Substitutions in a minibinder against an Achromobacter antitoxin

The target is an addiction module antitoxin from Achromobacter, with the sequence: MLDVSWLQTAADDLAGIISYIAERSPQAARDLRQRIDNAVLSLARHPCRYRTGRVSGTRECVVHPNYVVVYRVTALAIEVVNIVHARREYPP

The starting minibinder has the sequence: NSEEEERDWDLYQAIIEEFGDVVEESESVEELKRRVEEVIKKYNPEASAEVTKEGDSVLVVLRSKSGRILKIRLDLTKKEIDIEEFV

Predicted starting complex, target first:
Amino acid sequence: MLDVSWLQTAADDLAGIISYIAERSPQAARDLRQRIDNAVLSLARHPCRYRTGRVSGTRECVVHPNYVVVYRVTALAIEVVNIVHARREYPP
Amino acid sequence: NSEEEERDWDLYQAIIEEFGDVVEESESVEELKRRVEEVIKKYNPEASAEVTKEGDSVLVVLRSKSGRILKIRLDLTKKEIDIEEFV
């Protein structure tokens, strides 16, 4: 099982998404955060399960109809690079 | 509503996790298709599901009661899952 590392970009993405949802439903925000956390733990067990991403060197894990975790696999870790909105253009 | 959306996603997460195991374990596309169908039946007997073989892949289209569409490709050669559509 690989270690998990969050790049600052992904941490910022997560905070923004969770804050946006929490303004409307604190419960939905907590639920999404838990799903993202669980999905990232699953990536650590199965780092190559999801297809390679649009950005070279990354893979993409859909964690919600609206959100995708963009991550990299290194020898020692899963690096979470971004969390992007699934229906917006990516990369911009 | 957001509670219904969350229940739908819980279901699909469970299915997707099992699909990951099935694609890693299956030795043929025929076995992959059969096991994919078994997972779908296990978790969502009310879902409308289409499962088709496409070369070394199995394509699954799930339509929920709430109208959400999920397209998943399981690639036997790469041992990968691609969620091609979720609307």
């Amino acid at each position: 099982m690989l270690d998990v590392s969050w790049l600052q970009t992904a941490a910022d993405d997560l905070a923004g998404i969770i804050s946006y949802i929490a303004e409307r439903s604190p419960q939905a925000a907590r639920d999404l955060r838990q799903r993202i956390d669980n999905a990232v733990l699953s990536l650590a067990r199965h780092p190559c399960r999801y297809r390679t991403g649009r950005v070279s060197g990354t893979r993409e894990c859909v964690v919600h109809p609206n959100y995708v975790v963009v991550y990299r696999v290194t020898a020692l870790a899963i690096e979470v690079v971004n969390i992007v909105h699934a229906r917006r253009e990516y990369p911009p | 509503n957001s509670e219904e959306e969350e229940r739908d996603w819980d279901l699909y997460q469970a299915i997707i996790e099992e699909f990951g195991d099935v694609v890693e374990e299956s030795e043929s596309v025929e076995e992959l298709k059969r096991r994919v169908e078994e997972v779908i039946k296990k978790y969502n007997p009310e879902a409308s599901a289409e499962v088709t073989k496409e070369g070394d892949s199995v394509l699954v289209v799930l339509r929920s009661k709430s109208g959400r569409i999920l397209k998943i490709r399981l690639d036997l050669t790469k041992k990968e899952i691609d969620i091609e559509e979720f609307v």

All structures and outcomes described here are computed, not measured by experiment.

The first step is I81E+F86Y, in strand 4 of the binder. Ile81 forms backbone hydrogen bonds with target Arg49 and Arg51 and rests against Arg49 and Tyr50, while the binder's Phe86 lies on target His64 and Pro65. Checked in silico, the pair looks like a large downgrade. No reliable complex emerges, perhaps because a charged glutamate suits the packing against Tyr50 poorly, although either substitution could be responsible.

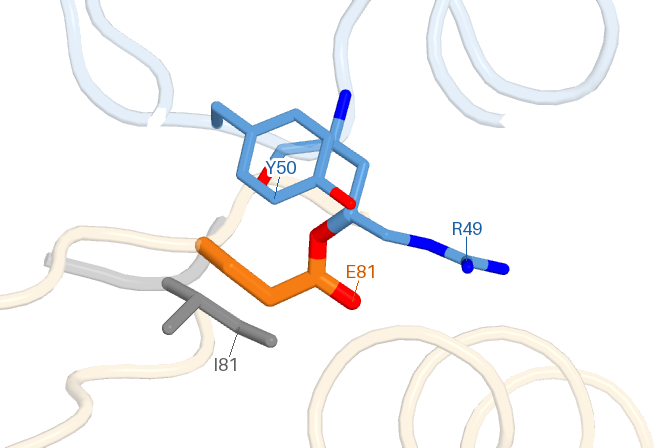
I81E beside target Arg49 and Tyr50, with the old side chain in gray, the new one in orange and target residues in blue. Here and below, any dashes link polar atoms that lie close in one sampled model; the discussion ignores those that don't recur across predictions.

I16K+E24T alters helix 1, where Ile16 grazes target Tyr50 and Glu24 forms a salt bridge with target Arg49. The change greatly decreases the binder's predicted affinity. Its placement becomes uncertain, plausibly because removing an acid and adding a base is unfavorable near an arginine.

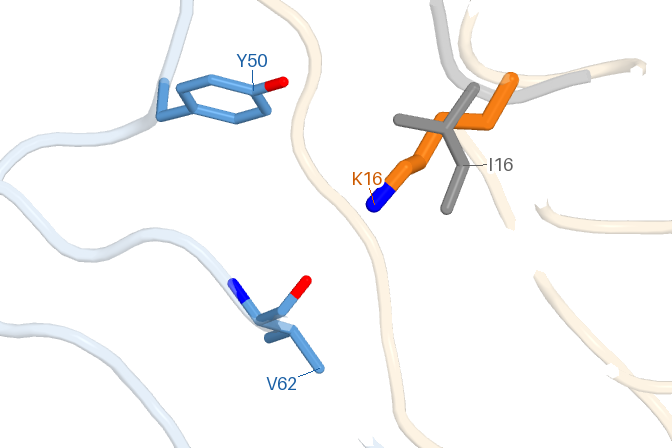
I16K with target Tyr50 and Val62.

R68L+F86K replaces Arg68 of strand 3, which only brushes target Pro65, and the Phe86 ring that covers target His64 and Pro65. Carrying both, the binder is predicted to be about as strong as the baseline, the best design so far, which is retained. Lys86 makes no lasting contact, but binder Leu68 and Glu85 settle against Pro65, and binder Glu6 gains a hydrogen bond to His64 while escaping the like charge of target Asp31. These gains may offset the lost ring.

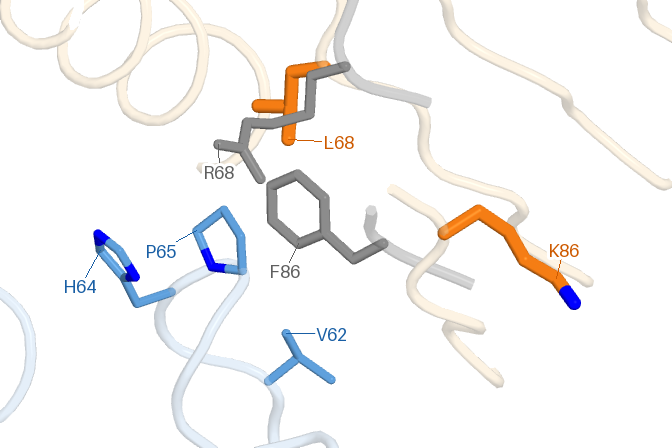
R68L+F86K with target Val62, His64 and Pro65.

E80D+F86Q shortens Glu80 of strand 4, the salt-bridge partner of target Arg59, and removes the ring from target His64 and Pro65. The modelled result is severely impaired binding. The chains find no dependable arrangement. Since lysine was tolerated at position 86, aspartate's shorter reach is a possible cause, but that lysine came with Leu68, so the comparison is imperfect.

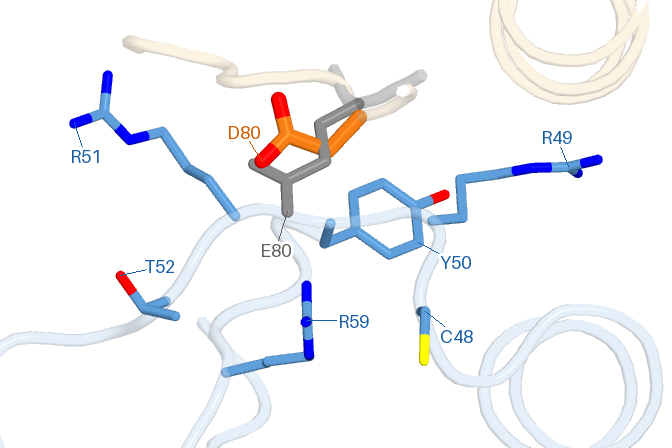
E80D with target residues Cys48 to Thr52 and Arg59.

D21S+E24P exchanges two helix 1 acids that both pair with target Arg49. When binding is computed for this variant, the result is a heavy loss relative to the baseline. The complex is poorly defined, which could reflect the missing charges, distortion of the helix by proline, or both.

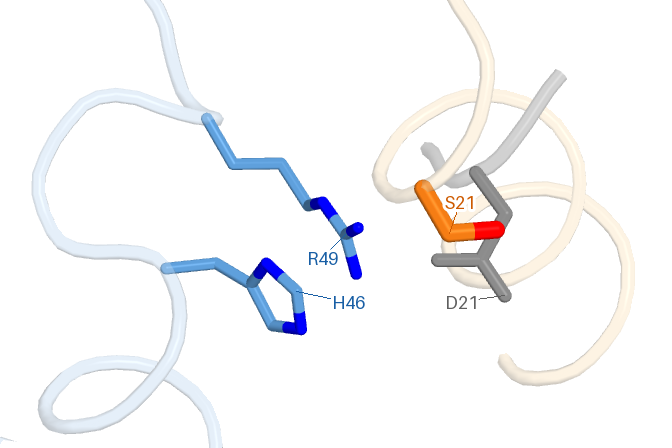
D21S, overlaid on the baseline's pose, with target His46 and Arg49.

D10E lengthens Asp10, a helix 1 residue salt-bridged to target Arg35. Once it is made, the predicted interaction is preserved at about its former level, and the baseline keeps aspartate. Glu10 has no regular partner, suggesting that this particular bridge is dispensable, at least while the negative charge remains.

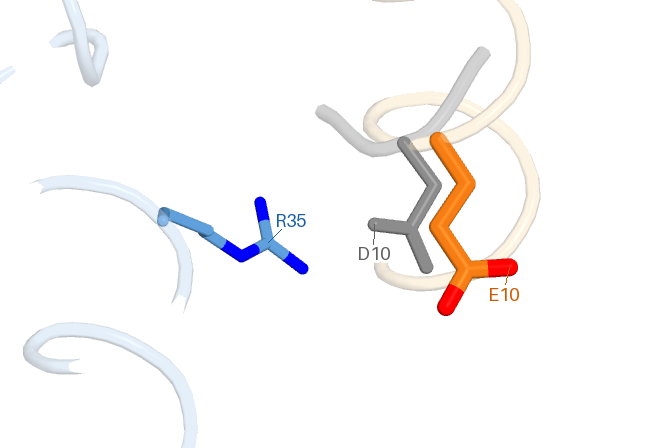
D10E with target Arg35.

G20E adds a side chain at Gly20 of helix 1, which scarcely reaches target Arg49. In silico, this looks like a major downgrade. The binder can no longer be placed with confidence. An acid near arginine might seem attractive, but there may be no room for it where the helix approaches the target.

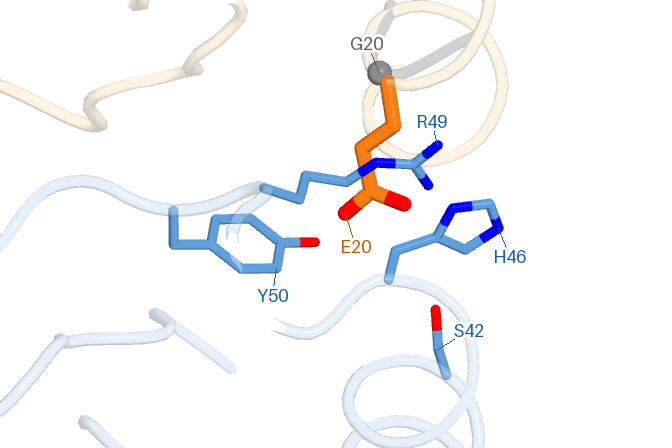
G20E, overlaid on the baseline's pose, with target Ser42, His46, Arg49 and Tyr50.

E5D shortens Glu5, early in helix 1 and in marginal contact with target His64. The change does not appreciably alter predicted affinity and is not carried forward. Asp5 makes no persistent contact, consistent with a peripheral position.

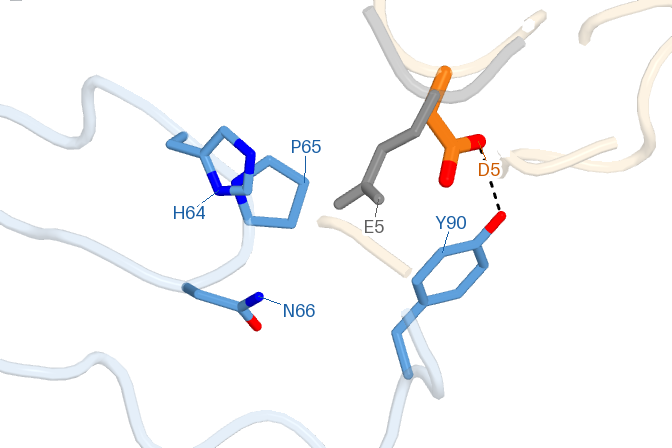
E5D with target His64, Pro65, Asn66 and Tyr90.

D10T+D21I replaces the helix 1 aspartates that bridge to target Arg35 and Arg49, respectively. With this pair, the binder is expected to be much weaker than the baseline. No credible binding mode is found. Both variants lacking Asp21 have now fared badly, which hints that its charge matters, though neither tests it alone.

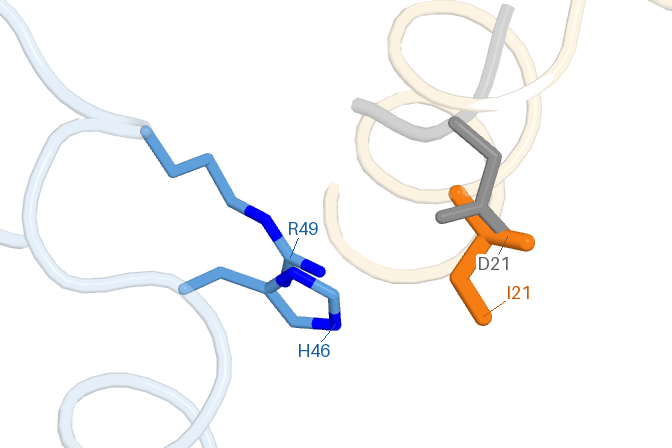
D21I with target His46 and Arg49.

W9L+E85I spans helix 1 and strand 4. Trp9 lies against target Arg35, Val63, His64 and Pro65 and hydrogen-bonds to the Val63 backbone, whereas binder Glu85 has no stable partner. The prediction is greatly improved binding, and this variant becomes the baseline. Leu9 retains only the packing against Arg35 and Pro65, and Ile85 makes no consistent contact, but binder Glu80 now meets target Arg49 and binder Phe86 reaches target Val62. A smaller residue at position 9 may let the binder seat better, and isoleucine may stabilize the strand; their contributions cannot be separated.

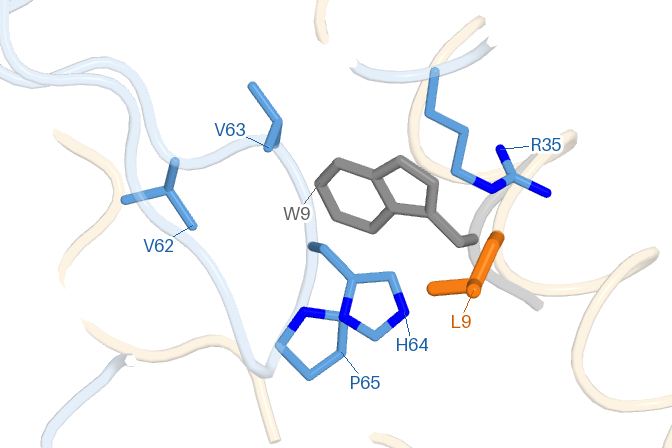
W9L with target Arg35 and Val62 to Pro65.

K79G removes the side chain of Lys79 in strand 4, which lightly touches target Cys48 and Arg49. Computed binding for this variant shows a large loss against the new baseline. No well-defined complex remains. Such faint contacts do not explain the result, but a flexible glycine may loosen the strand just before it pairs with the target.

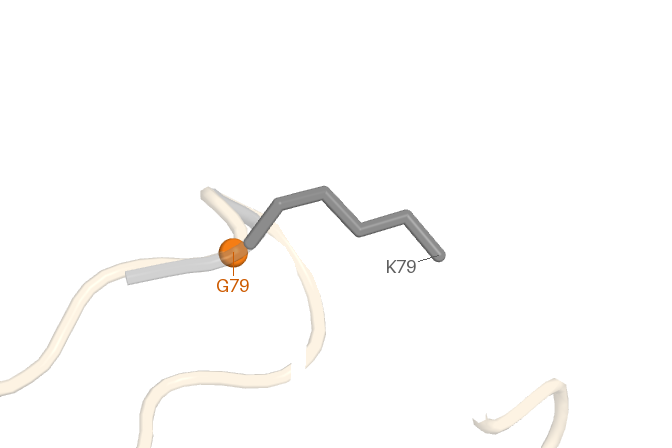
K79G, with no target residue near enough to draw.

R68F+I85V changes Arg68, at the fringe of target Pro65, and Ile85, which has no settled contact. Once these substitutions are made, the modelled interaction is undermined, and they are set aside. Both new residues lean on Pro65, but binder Phe86 loses target Val62, His64 and Pro65, so the new packing may displace more than it supplies.

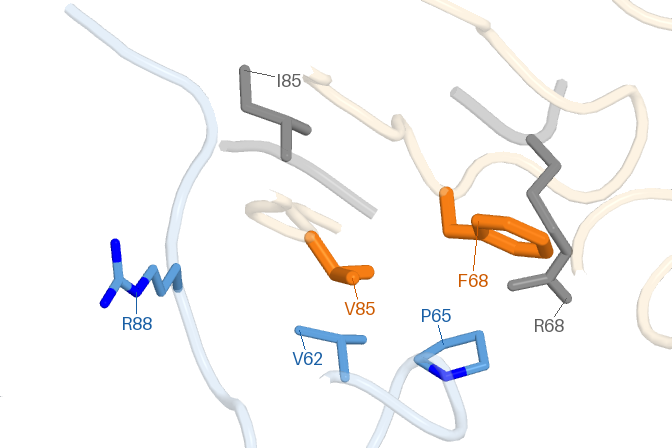
R68F+I85V with target Val62, Pro65 and Arg88.

E84A trims Glu84, a strand 4 residue without sustained target contact. Examined in silico, it looks like a downgrade. Ala84 is equally unengaged, so the contacts offer no explanation, although longer-range attraction to the target's arginines might be reduced.

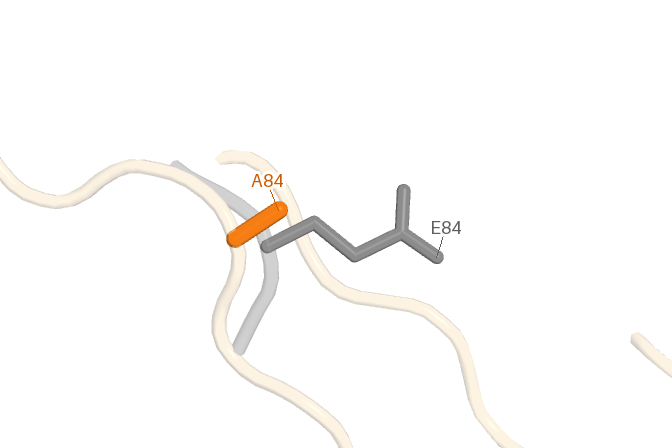
E84A, with no target residue near enough to draw.

D10N+R68S neutralizes Asp10, the partner of target Arg35, and shrinks Arg68, which skims target Pro65. The change sharply decreases computed affinity. The binder's position on the target becomes unclear. Asparagine, like threonine before it, lacks the charge that the tolerated glutamate kept at position 10, but in both cases the accompanying substitution could be the cause.

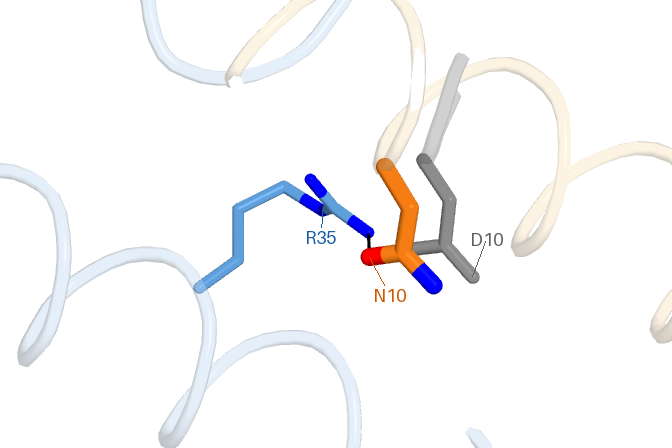
D10N with target Arg35.

L9G strips away the leucine that sits against target Arg35 and Pro65. Carrying glycine here, the binder is predicted to be far weaker than the baseline. No trustworthy complex is obtained, probably because glycine lacks the nonpolar bulk that tryptophan and leucine both provide and also supports a helix poorly.

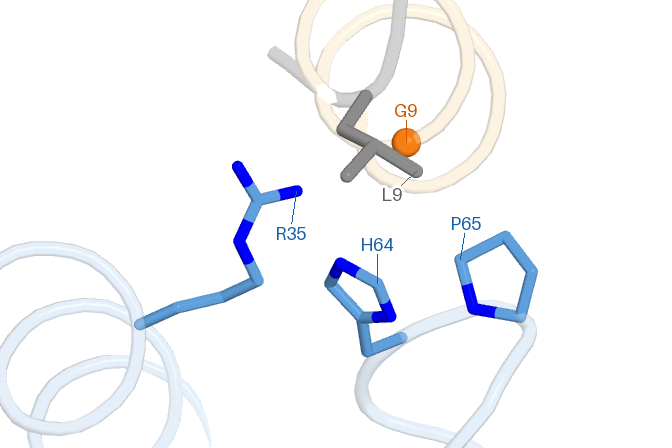
L9G with target Arg35, His64 and Pro65.

I83P puts proline into strand 4 in place of Ile83, which contacts target Val62. The modelled outcome is improved binding, and the substitution is kept. Pro83 and binder Ile16 now press against target Tyr50, binder Ile69 meets target Tyr90, and binder Ile85 takes up Val62, while binder Phe86 leaves target Val62, His64 and Pro65. Proline usually disrupts strands, but here it may bend the chain in a way that favorably redistributes the nonpolar contacts.

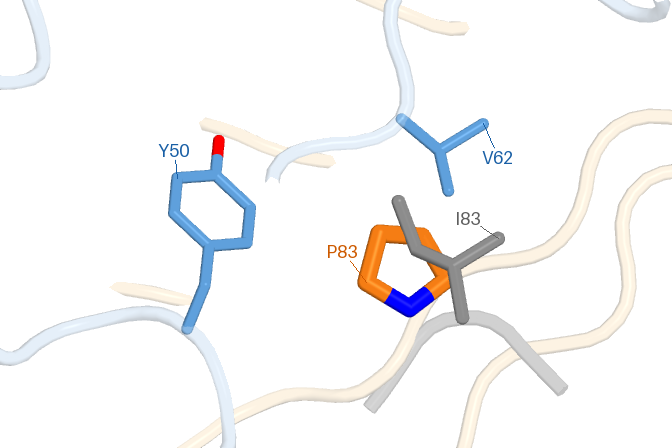
I83P with target Tyr50 and Val62.

The best design overall carries W9L+I83P+E85I, gives a confidently modelled interface and is predicted to bind far better than the start. Its sequence is: NSEEEERDLDLYQAIIEEFGDVVEESESVEELKRRVEEVIKKYNPEASAEVTKEGDSVLVVLRSKSGRILKIRLDLTKKEIDPEIFV

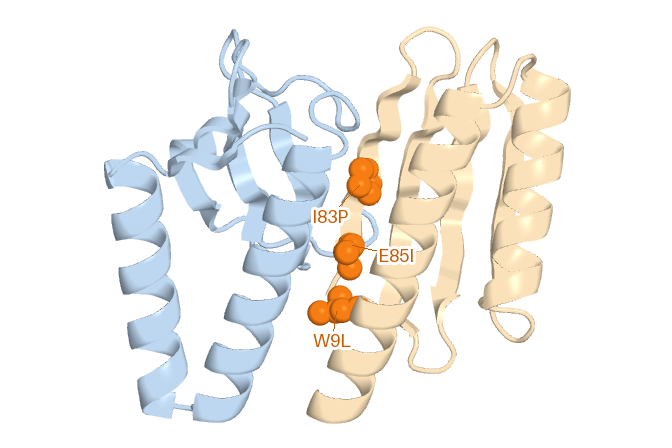
The whole final complex, with the target in pale blue, the binder in pale orange and the side chains of W9L+I83P+E85I as orange spheres.

The predictions favor a binder that meets this target's arginines with acidic side chains. In the best design, binder Glu17, Asp21 and Glu24 converge on target Arg49, and binder Glu6 and Asp10 engage target Arg35. Along strand 4, Glu80, Asp82 and Glu84 pair with target Arg59, Arg51 and Arg88, respectively. Backbone hydrogen bonds tie binder Ile81 to target Arg49 and Arg51, and binder Val87 to target Arg88.

They also favor nonpolar packing between these charges. Binder Ile16, Ile81 and Pro83 gather around target Tyr50, and a medium-sized leucine at binder position 9 covers target Arg35 and Pro65. Binder Ile85 lies on target Val62 and Pro65, while binder Ile69 and Phe86 meet the target's tail around Tyr90.

The predictions argue against glycine at binder positions 9 and 79, glutamate at 20 and alanine at 84. Less certainly, because the evidence comes from paired substitutions, they also discourage removing the acids at positions 10, 21 and 24, shortening Glu80, and placing a charge at position 16 or 81 beside the target's Tyr50.